# Editing an antibody Fv against ribonuclease Z

The binder covered a surface of ribonuclease Z from an Oscillospiraceae bacterium that took in the end of a helix, neighbouring strands and glycine-containing loops. All structures described here were predicted, and every effect on binding was computed from them rather than measured.

Target sequence: MKMFICTDKNGGTAFADRRQSSDSAVRKKIFEITGGKPLYLNSYSAQQFEDKSGLIISEDFISNMHKGDFCFAENTCPDLSLFDELYIFNWNRNYPADKYFEPAPAFKRVKSEKFTGTSHDKITLTVYRREAK

Starting design: VH: EVQLQESGPSLVKPSQTLSLTCSVTGDSATYLYWSWIRKFPGNKLEYMGYIDQVGSTDYHPSLKSRISITRDTSKNQYYLQLNSVTTEDTATYYCASGSLSVWGAGTTVTVSS VL: DIVLTQSPATLSVTPGDSVSLSCRASQSIYNFLHWYQQKSHESPRLLIKYASKLESGIPSRFSGSGSGTDFTLSINSVETEDFGMYFCQQNLGQPLTFGGGTKLEIK

Here is the predicted structure of the unmutated complex.
Amino acid sequence: MKMFICTDKNGGTAFADRRQSSDSAVRKKIFEITGGKPLYLNSYSAQQFEDKSGLIISEDFISNMHKGDFCFAENTCPDLSLFDELYIFNWNRNYPADKYFEPAPAFKRVKSEKFTGTSHDKITLTVYRREAK
Amino acid sequence: EVQLQESGPSLVKPSQTLSLTCSVTGDSATYLYWSWIRKFPGNKLEYMGYIDQVGSTDYHPSLKSRISITRDTSKNQYYLQLNSVTTEDTATYYCASGSLSVWGAGTTVTVSS
Amino acid sequence: DIVLTQSPATLSVTPGDSVSLSCRASQSIYNFLHWYQQKSHESPRLLIKYASKLESGIPSRFSGSGSGTDFTLSINSVETEDFGMYFCQQNLGQPLTFGGGTKLEIK
């Protein structure tokens, strides 16, 4: 399975169960990467998407996902053992945080790119793939 | 704005390897993976598999033992290999964007002795 | 595999008629059903994505409806350029699958 996640400069993901930030350029990039395949997410995350096409909205979305499916995680962190690819958007800013994320050691960086956000000067996308044992 | 063109032999003998090239031109930066599809005589379409932006592949289960999809990102080309072909592999072969929103023109391959 | 069953196999109509093409999925695919047109000697052309969303550049006489297992492509007032093959395609499950097609032909 594949996961999209957003972090601040220090790996922060959320504060008081709320996302740190959002950006329409990140949402656009997510759909470019899914290529029309389903994106699994909870109702909180779904609220930031104006067009719900291509979304599967479920609070328990992990239980409905299959190999190769994408999810978007914001205020929850799924069990990483289920994932083989991570798509991490870094805000390149510091935000308040009480939750943190970093890739487990089994994940290798395979791609990094920077792009201009709508409300952020620069957003860094880093793609990780689980190392074969 | 993006164009796809398949190329390769139009005739392949049984038991040989079918090799096709998809050449991608134009503004392809937003297309992060590429698929192969074939259309059999009688208008049946079969999705064969894809290669993604990091080189990972996923194949139709019935083809897994004999299919290979590879790429050369410096040439913006994507390759299909199908081993041990039979007359049942006679089809028109298409490459397409991962969302199947953009298709190549297709190339007809006949498998015959 | 998710099986898509299209009906009818052939639909013969006169230009100006309104028609509906059916696609049924073997299990729920939510709205992850897409419609394609293929004319003779052409590549497939995306018409409708996510059951009901018209692709840019497609005439408004085309529309899609349905969710779950039962889906319909509608053409209001068929034009001579509309004759050809129509396929539904799902991308909820792997492998991606196509329906067997409906041939729209002149009566």

Binder residues carry H: for the heavy chain or L: for the light chain, and unprefixed residues belong to the target. Numbering is sequential along each chain and follows no antibody scheme.

## Trial 1: L:Y30H and L:F32L

The predicted effect of L:Y30H and L:F32L on binding, judged against the starting design, was a reduction. In CDR-L1, L:Tyr30 had rested against Ile56, while L:Phe32 covered Pro38, Gly54 and Ile56. Histidine still reached Ile56, but leucine did not. Elsewhere, L:Tyr50 lost its hydrogen bond and packing with Gly36, and H:Thr30 left Glu32. A flat ring may span this patch better than a branched side chain, although the paired edits left the cause uncertain. Neither was kept.

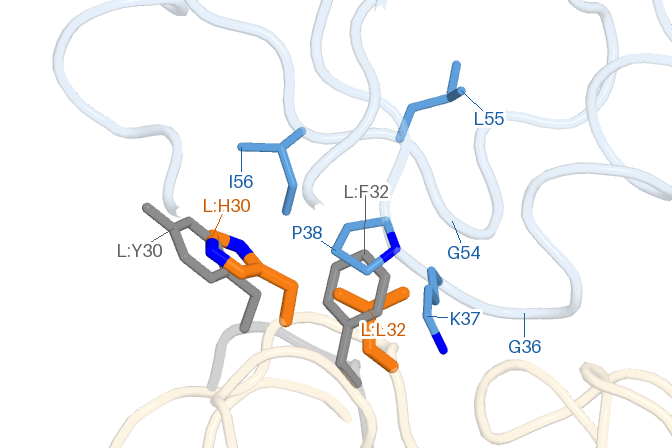
L:Y30H and L:F32L near Pro38, Gly54 and Ile56, with old side chains gray, new ones orange and target residues blue. These views use one predicted model apiece and draw its polar contacts as dashes; the discussion ignores those that don't recur across predictions.

## Trial 2: H:G55Y and H:S99D

Much weaker binding was computed for H:G55Y with H:S99D. H:Gly55 in CDR-H2 had only grazed Arg129, and H:Ser99 in CDR-H3 had lain against Gly35. The variant could not be placed reliably, so its contacts were unknown. Replacing glycine may have strained the loop, or aspartate may have brought an unpaired charge against the target backbone. Both edits were dropped.

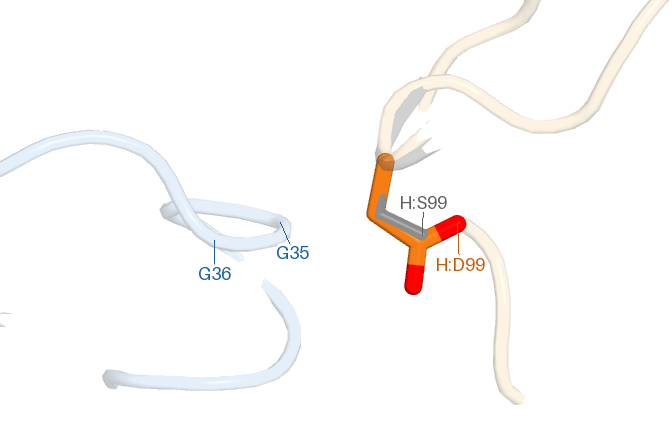
H:S99D beside Gly35 and Gly36.

## Trial 3: L:Y50W

The L:Y50W change greatly decreased the binder's predicted affinity. In CDR-L2, L:Tyr50 had hydrogen-bonded to the Gly36 backbone and packed against Gly36, Ser53 and Gly54. No dependable complex emerged with tryptophan, which is bulkier and lacks the hydroxyl. Aromatic character alone was apparently insufficient here, and tyrosine stayed.

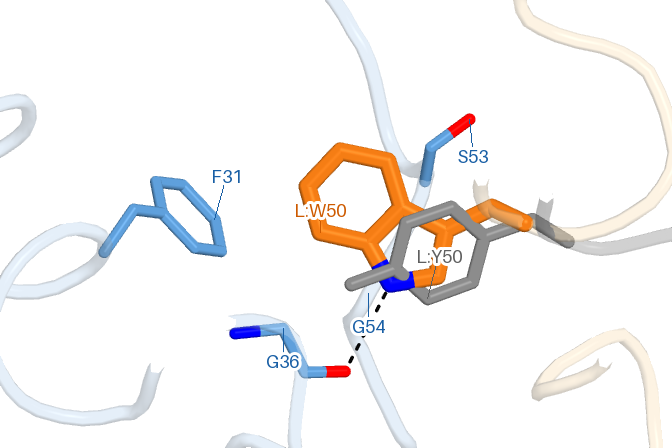
L:Y50W with Phe31, Gly36, Ser53 and Gly54.

## Trial 4: H:D58Y and L:F32W

Relative to the running best, H:D58Y with L:F32W seemed to strongly disfavor complex formation in the prediction. H:Asp58 in CDR-H2 had made only glancing contact with Lys67, whereas L:Phe32 had sat against Pro38, Gly54 and Ile56. Both replacements added bulk, but without a trustworthy pose neither could be singled out. The pair was discarded.

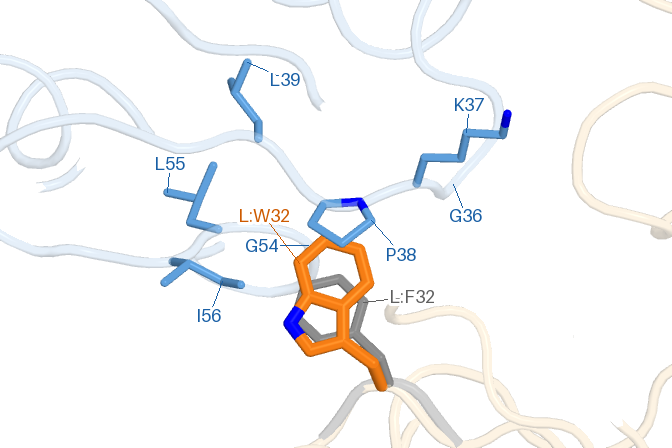
L:F32W near Pro38, Gly54 and Ile56.

## Trial 5: H:S56Y and L:F32W

The modelled effect of H:S56Y and L:F32W on binding was a large reduction. H:Ser56 in CDR-H2 had hydrogen-bonded to Arg129, and the variant's contacts could not be established. Because this trial and the previous one shared L:F32W, tryptophan may have been too large for the patch around Pro38, though it was never tested alone. The starting design remained the running best.

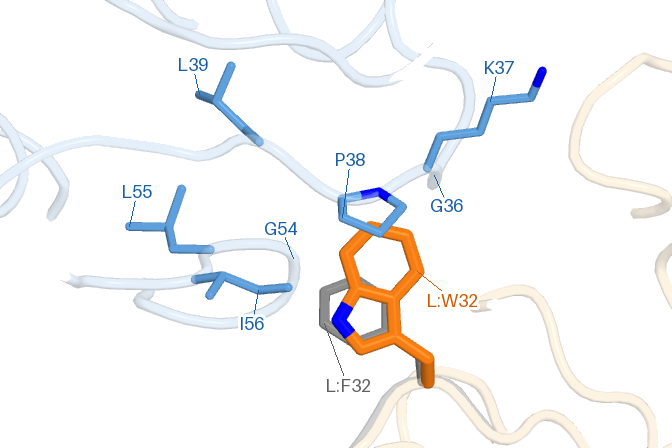
L:F32W with the target segments Gly36 to Leu39 and Gly54 to Ile56.

## Trial 6: H:V54L

Tighter binding was computed for H:V54L. In CDR-H2, valine had touched Val110 and Val127 and formed a backbone hydrogen bond to Arg129. Leucine instead packed against Lys111, Val127 and Arg129. Lysine and arginine have long hydrocarbon stems beneath their charges, and leucine's extra reach probably made better use of that nonpolar surface.

The edit also had more distant effects. H:Tyr33 moved its hydrogen bond from the backbone of Thr34 to that of Ile33, H:Asp52 lost its salt bridge with Lys2, and H:Ser99 left Gly35. The new packing apparently outweighed these losses, and H:V54L was carried forward.

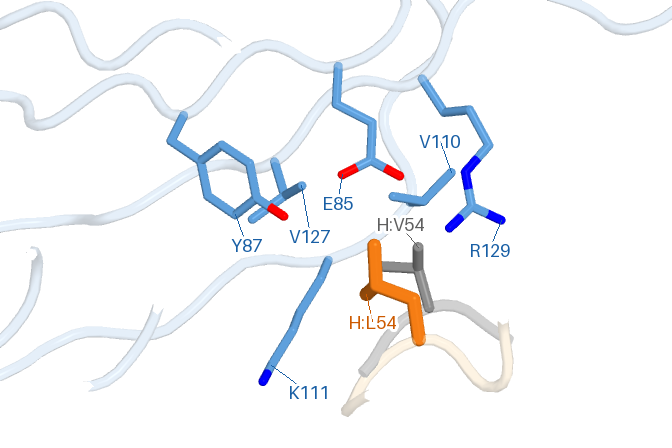
H:V54L among Val110, Lys111, Val127 and Arg129.

## Trial 7: L:Y50I

Within the binder, L:Y50I sharply decreased the expected affinity. In the running best, L:Tyr50 still bonded to the Gly36 backbone and lay against Ser53 and Gly54. The isoleucine variant found no convincing placement. Its side chain offers neither a hydrogen bond nor a flat face, both plausibly useful where glycines leave the backbone exposed. Tyrosine was retained.

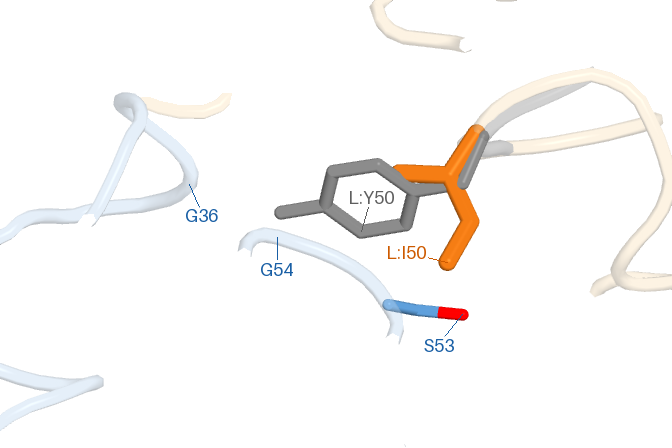
L:Y50I beside Gly36, Ser53 and Gly54.

## Trial 8: H:Y31W and H:Q53H

Relative to the running best, H:Y31W with H:Q53H was predicted to favor complex formation. H:Tyr31 in CDR-H1 had made no consistent contact. Tryptophan reached Lys29, Glu32 and Ile33 on the helix and Lys111, Glu113, Leu125 and Val127 on the strands, and it hydrogen-bonded to Glu113. An indole suits such a site because it combines a broad nonpolar face with an NH donor.

In CDR-H2, H:Gln53 had hydrogen-bonded to Lys111, whereas histidine bonded to Tyr87 and packed against it. H:Thr30 traded its Glu32 contact for a backbone hydrogen bond to Lys111, while H:Leu32 and H:Tyr33 lost their contacts with Ile33. The tryptophan offered an attractive explanation, but its contribution was not separated from the histidine's. Both edits entered the running best.

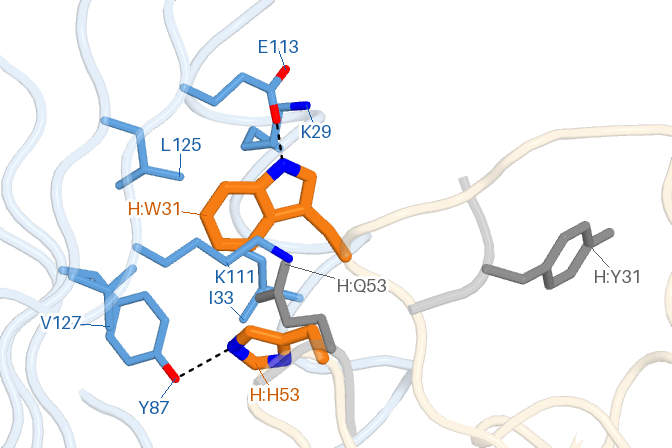
H:Y31W and H:Q53H with Lys29, Ile33, Tyr87, Lys111, Glu113, Leu125 and Val127.

## Trial 9: H:T30I and H:L54V

The computed effect of H:T30I and H:L54V on binding was a reduction. In CDR-H1, isoleucine kept threonine's backbone hydrogen bond to Lys111 and added packing there. Leucine had by now spanned Glu85, Val110, Lys111, Val127 and Arg129, but valine packed only against Val110 and Lys111, regaining the backbone bond to Arg129.

New hydrogen bonds from H:Tyr33 to Lys2 and from H:Ser56 to Glu85 did not rescue the variant. This agreed with the preference for leucine in trial 6, although H:T30I may also have contributed. Neither edit was kept.

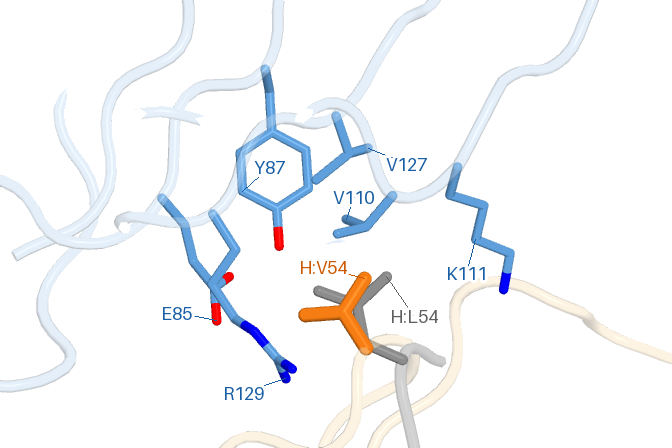
H:L54V near Glu85, Val110, Lys111, Val127 and Arg129.

## Trial 10: H:Y33F and L:N91E

Far weaker binding was computed for H:Y33F with L:N91E. H:Tyr33 in CDR-H1 had hydrogen-bonded to the Gly35 backbone and leaned on Gly35 and Lys37, while L:Asn91 in CDR-L3 bonded to the Gly36 backbone. No reliable structure resulted. Each edit removed a side-chain hydrogen-bond donor, so the pair may have loosened the hold on this loop. Both were rejected.

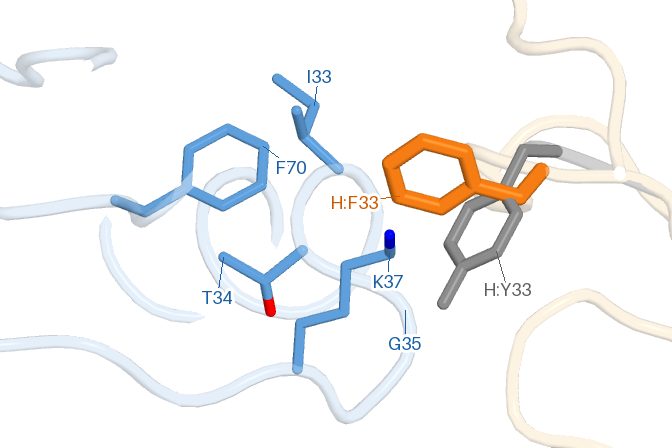
H:Y33F beside Ile33, Thr34, Gly35 and Lys37.

## Trial 11: H:L54V and L:Y50H

Together, H:L54V and L:Y50H greatly decreased the predicted affinity. Valine again gave up packing against Glu85, Val127 and Arg129. Histidine kept tyrosine's contact with Ser53 but lost Gly54 and the bond to Gly36, and H:Trp31 slipped off Glu32. The drop exceeded that in trial 9, suggesting that histidine was too short to replace L:Tyr50, although the comparison did not isolate it. The running best was unchanged.

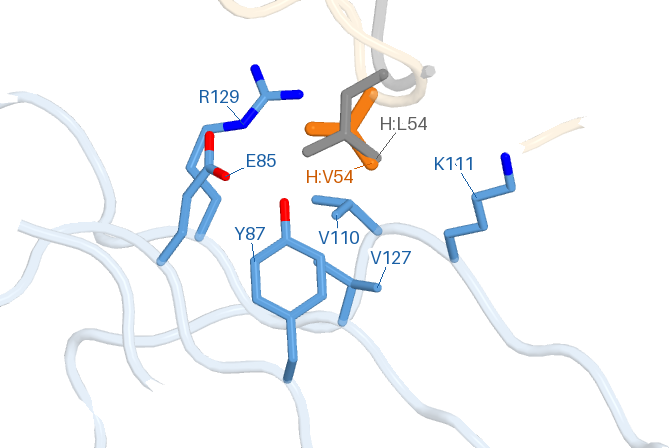
H:L54V with Glu85, Tyr87, Val110, Lys111, Val127 and Arg129.

## Trial 12: H:A29L and L:F32D

In the model, H:A29L with L:F32D seemed to strongly disfavor complex formation. H:Ala29 in CDR-H1 had merely brushed Glu32, while L:Phe32 had covered Pro38, Gly54 and Ile56. The variant's position was uncertain. Burying aspartate against that nonpolar patch would probably be costly, though the larger leucine could also have disturbed its own loop. Neither edit was adopted.

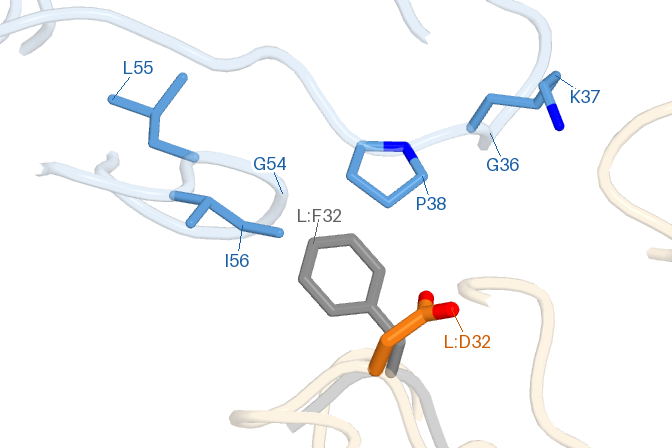
L:F32D near Pro38, Gly54 and Ile56.

## Trial 13: H:L32Y and H:Y50R

The predicted effect of H:L32Y and H:Y50R on binding was a large reduction. H:Leu32 in CDR-H1 had scarcely met Glu32, whereas H:Tyr50 in CDR-H2 had packed against Lys37 and hydrogen-bonded to it. The new contacts could not be determined. Arginine may have repelled Lys37, or the added tyrosine may have crowded the helix. Both edits were set aside.

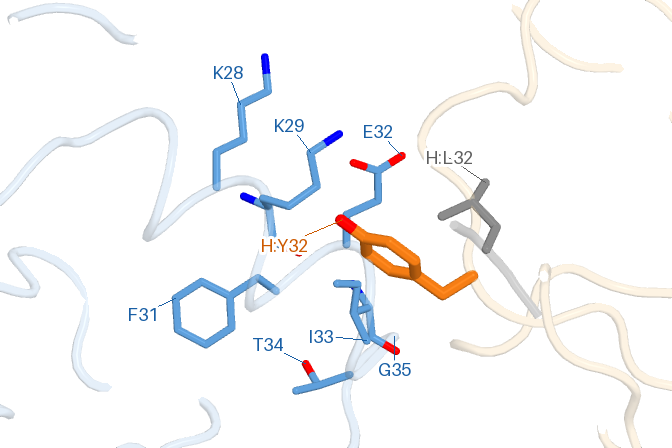
H:L32Y beside Lys29, Glu32 and Ile33.

## Trial 14: H:S56R and L:F32L

Much weaker binding was computed for H:S56R with L:F32L. No credible pose was obtained, but replacing the serine that bonded to Arg129 with arginine could have brought like charges together. Leucine also removed the L:Phe32 ring from Pro38, Gly54 and Ile56, as in trial 1. Either edit could have mattered, and the running best stood.

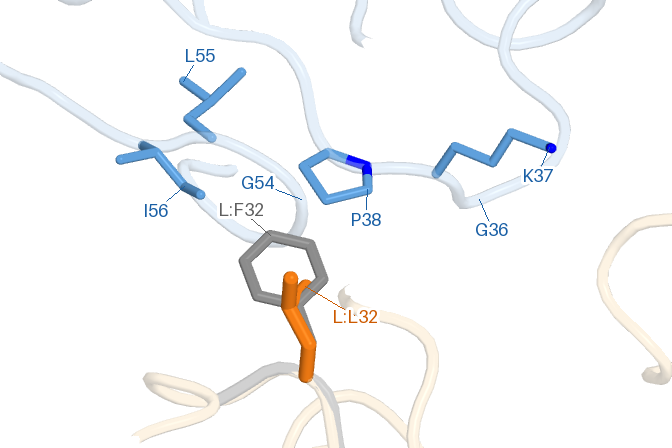
L:F32L with Pro38, Gly54 and Ile56.

## Trial 15: L:Y30H and L:N31Q

Within CDR-L1, L:Y30H and L:N31Q increased the binder's predicted affinity. Histidine retained only a trace of tyrosine's contact with Ile56. L:Asn31 had lacked a steady partner, but glutamine hydrogen-bonded to the backbones of Ser53 and Leu55 and packed against Ser53. Its extra methylene plausibly brought the amide within reach. L:Y30H had also appeared in the unfavorable pair of trial 1, so its own effect remained unresolved. Both edits were carried forward.

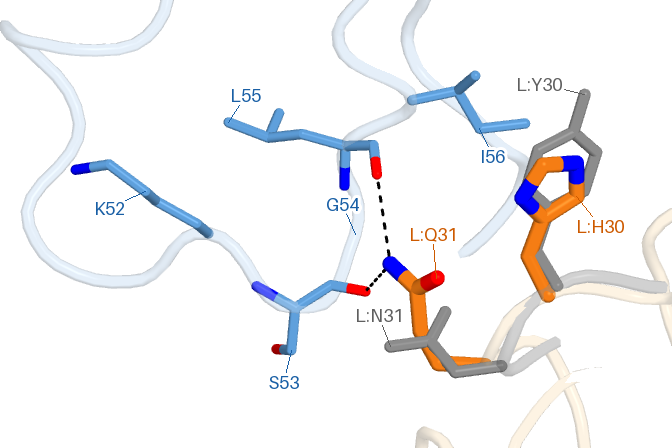
L:Y30H and L:N31Q alongside Ser53, Gly54, Leu55 and Ile56.

## The combined edits: H:Y31W, H:Q53H, H:V54L, L:Y30H and L:N31Q

The design from trial 15 was the best overall. Its interface was modelled with confidence, and its predicted binding was far better than that of the starting design.

Final design: VH: EVQLQESGPSLVKPSQTLSLTCSVTGDSATWLYWSWIRKFPGNKLEYMGYIDHLGSTDYHPSLKSRISITRDTSKNQYYLQLNSVTTEDTATYYCASGSLSVWGAGTTVTVSS VL: DIVLTQSPATLSVTPGDSVSLSCRASQSIHQFLHWYQQKSHESPRLLIKYASKLESGIPSRFSGSGSGTDFTLSINSVETEDFGMYFCQQNLGQPLTFGGGTKLEIK

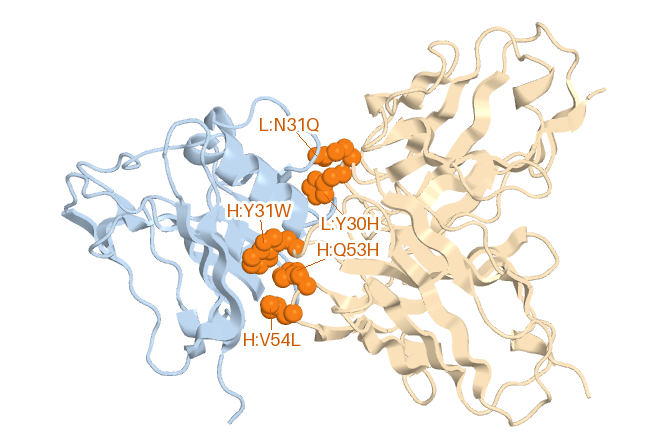
The final complex, with the target pale blue, the binder pale orange and side chains that differ from the start as orange spheres.

## What the predictions favored

Over the helix and strands, the predictions favored broad packing. H:Trp31 bridged the two and bonded to Glu113, while H:His53, introduced with it, engaged Tyr87. H:Leu54 reached across Val127 and Arg129, and its advantage over valine was the only gain traced to a single edit.

Along the loops, they favored side chains able to hydrogen-bond to exposed backbone: H:Tyr33 at Gly35, L:Tyr50 and L:Asn91 at Gly36, and L:Gln31 at Ser53 and the adjoining Leu55. L:Phe32 supplied a medium-sized ring for Pro38 and Ile56. Neutral, polar H:Tyr50 and H:Ser56 met Lys37 and Arg129, and L:Lys53 paired with Asp51.

The predictions argued most directly against replacing L:Tyr50 or shortening H:Leu54. Paired edits gave less certain grounds for avoiding replacements of L:Phe32, the loss of donors or addition of acids near Gly35 and Gly36, arginines facing Lys37 or Arg129, and extra bulk at H:Gly55 or H:Ser56.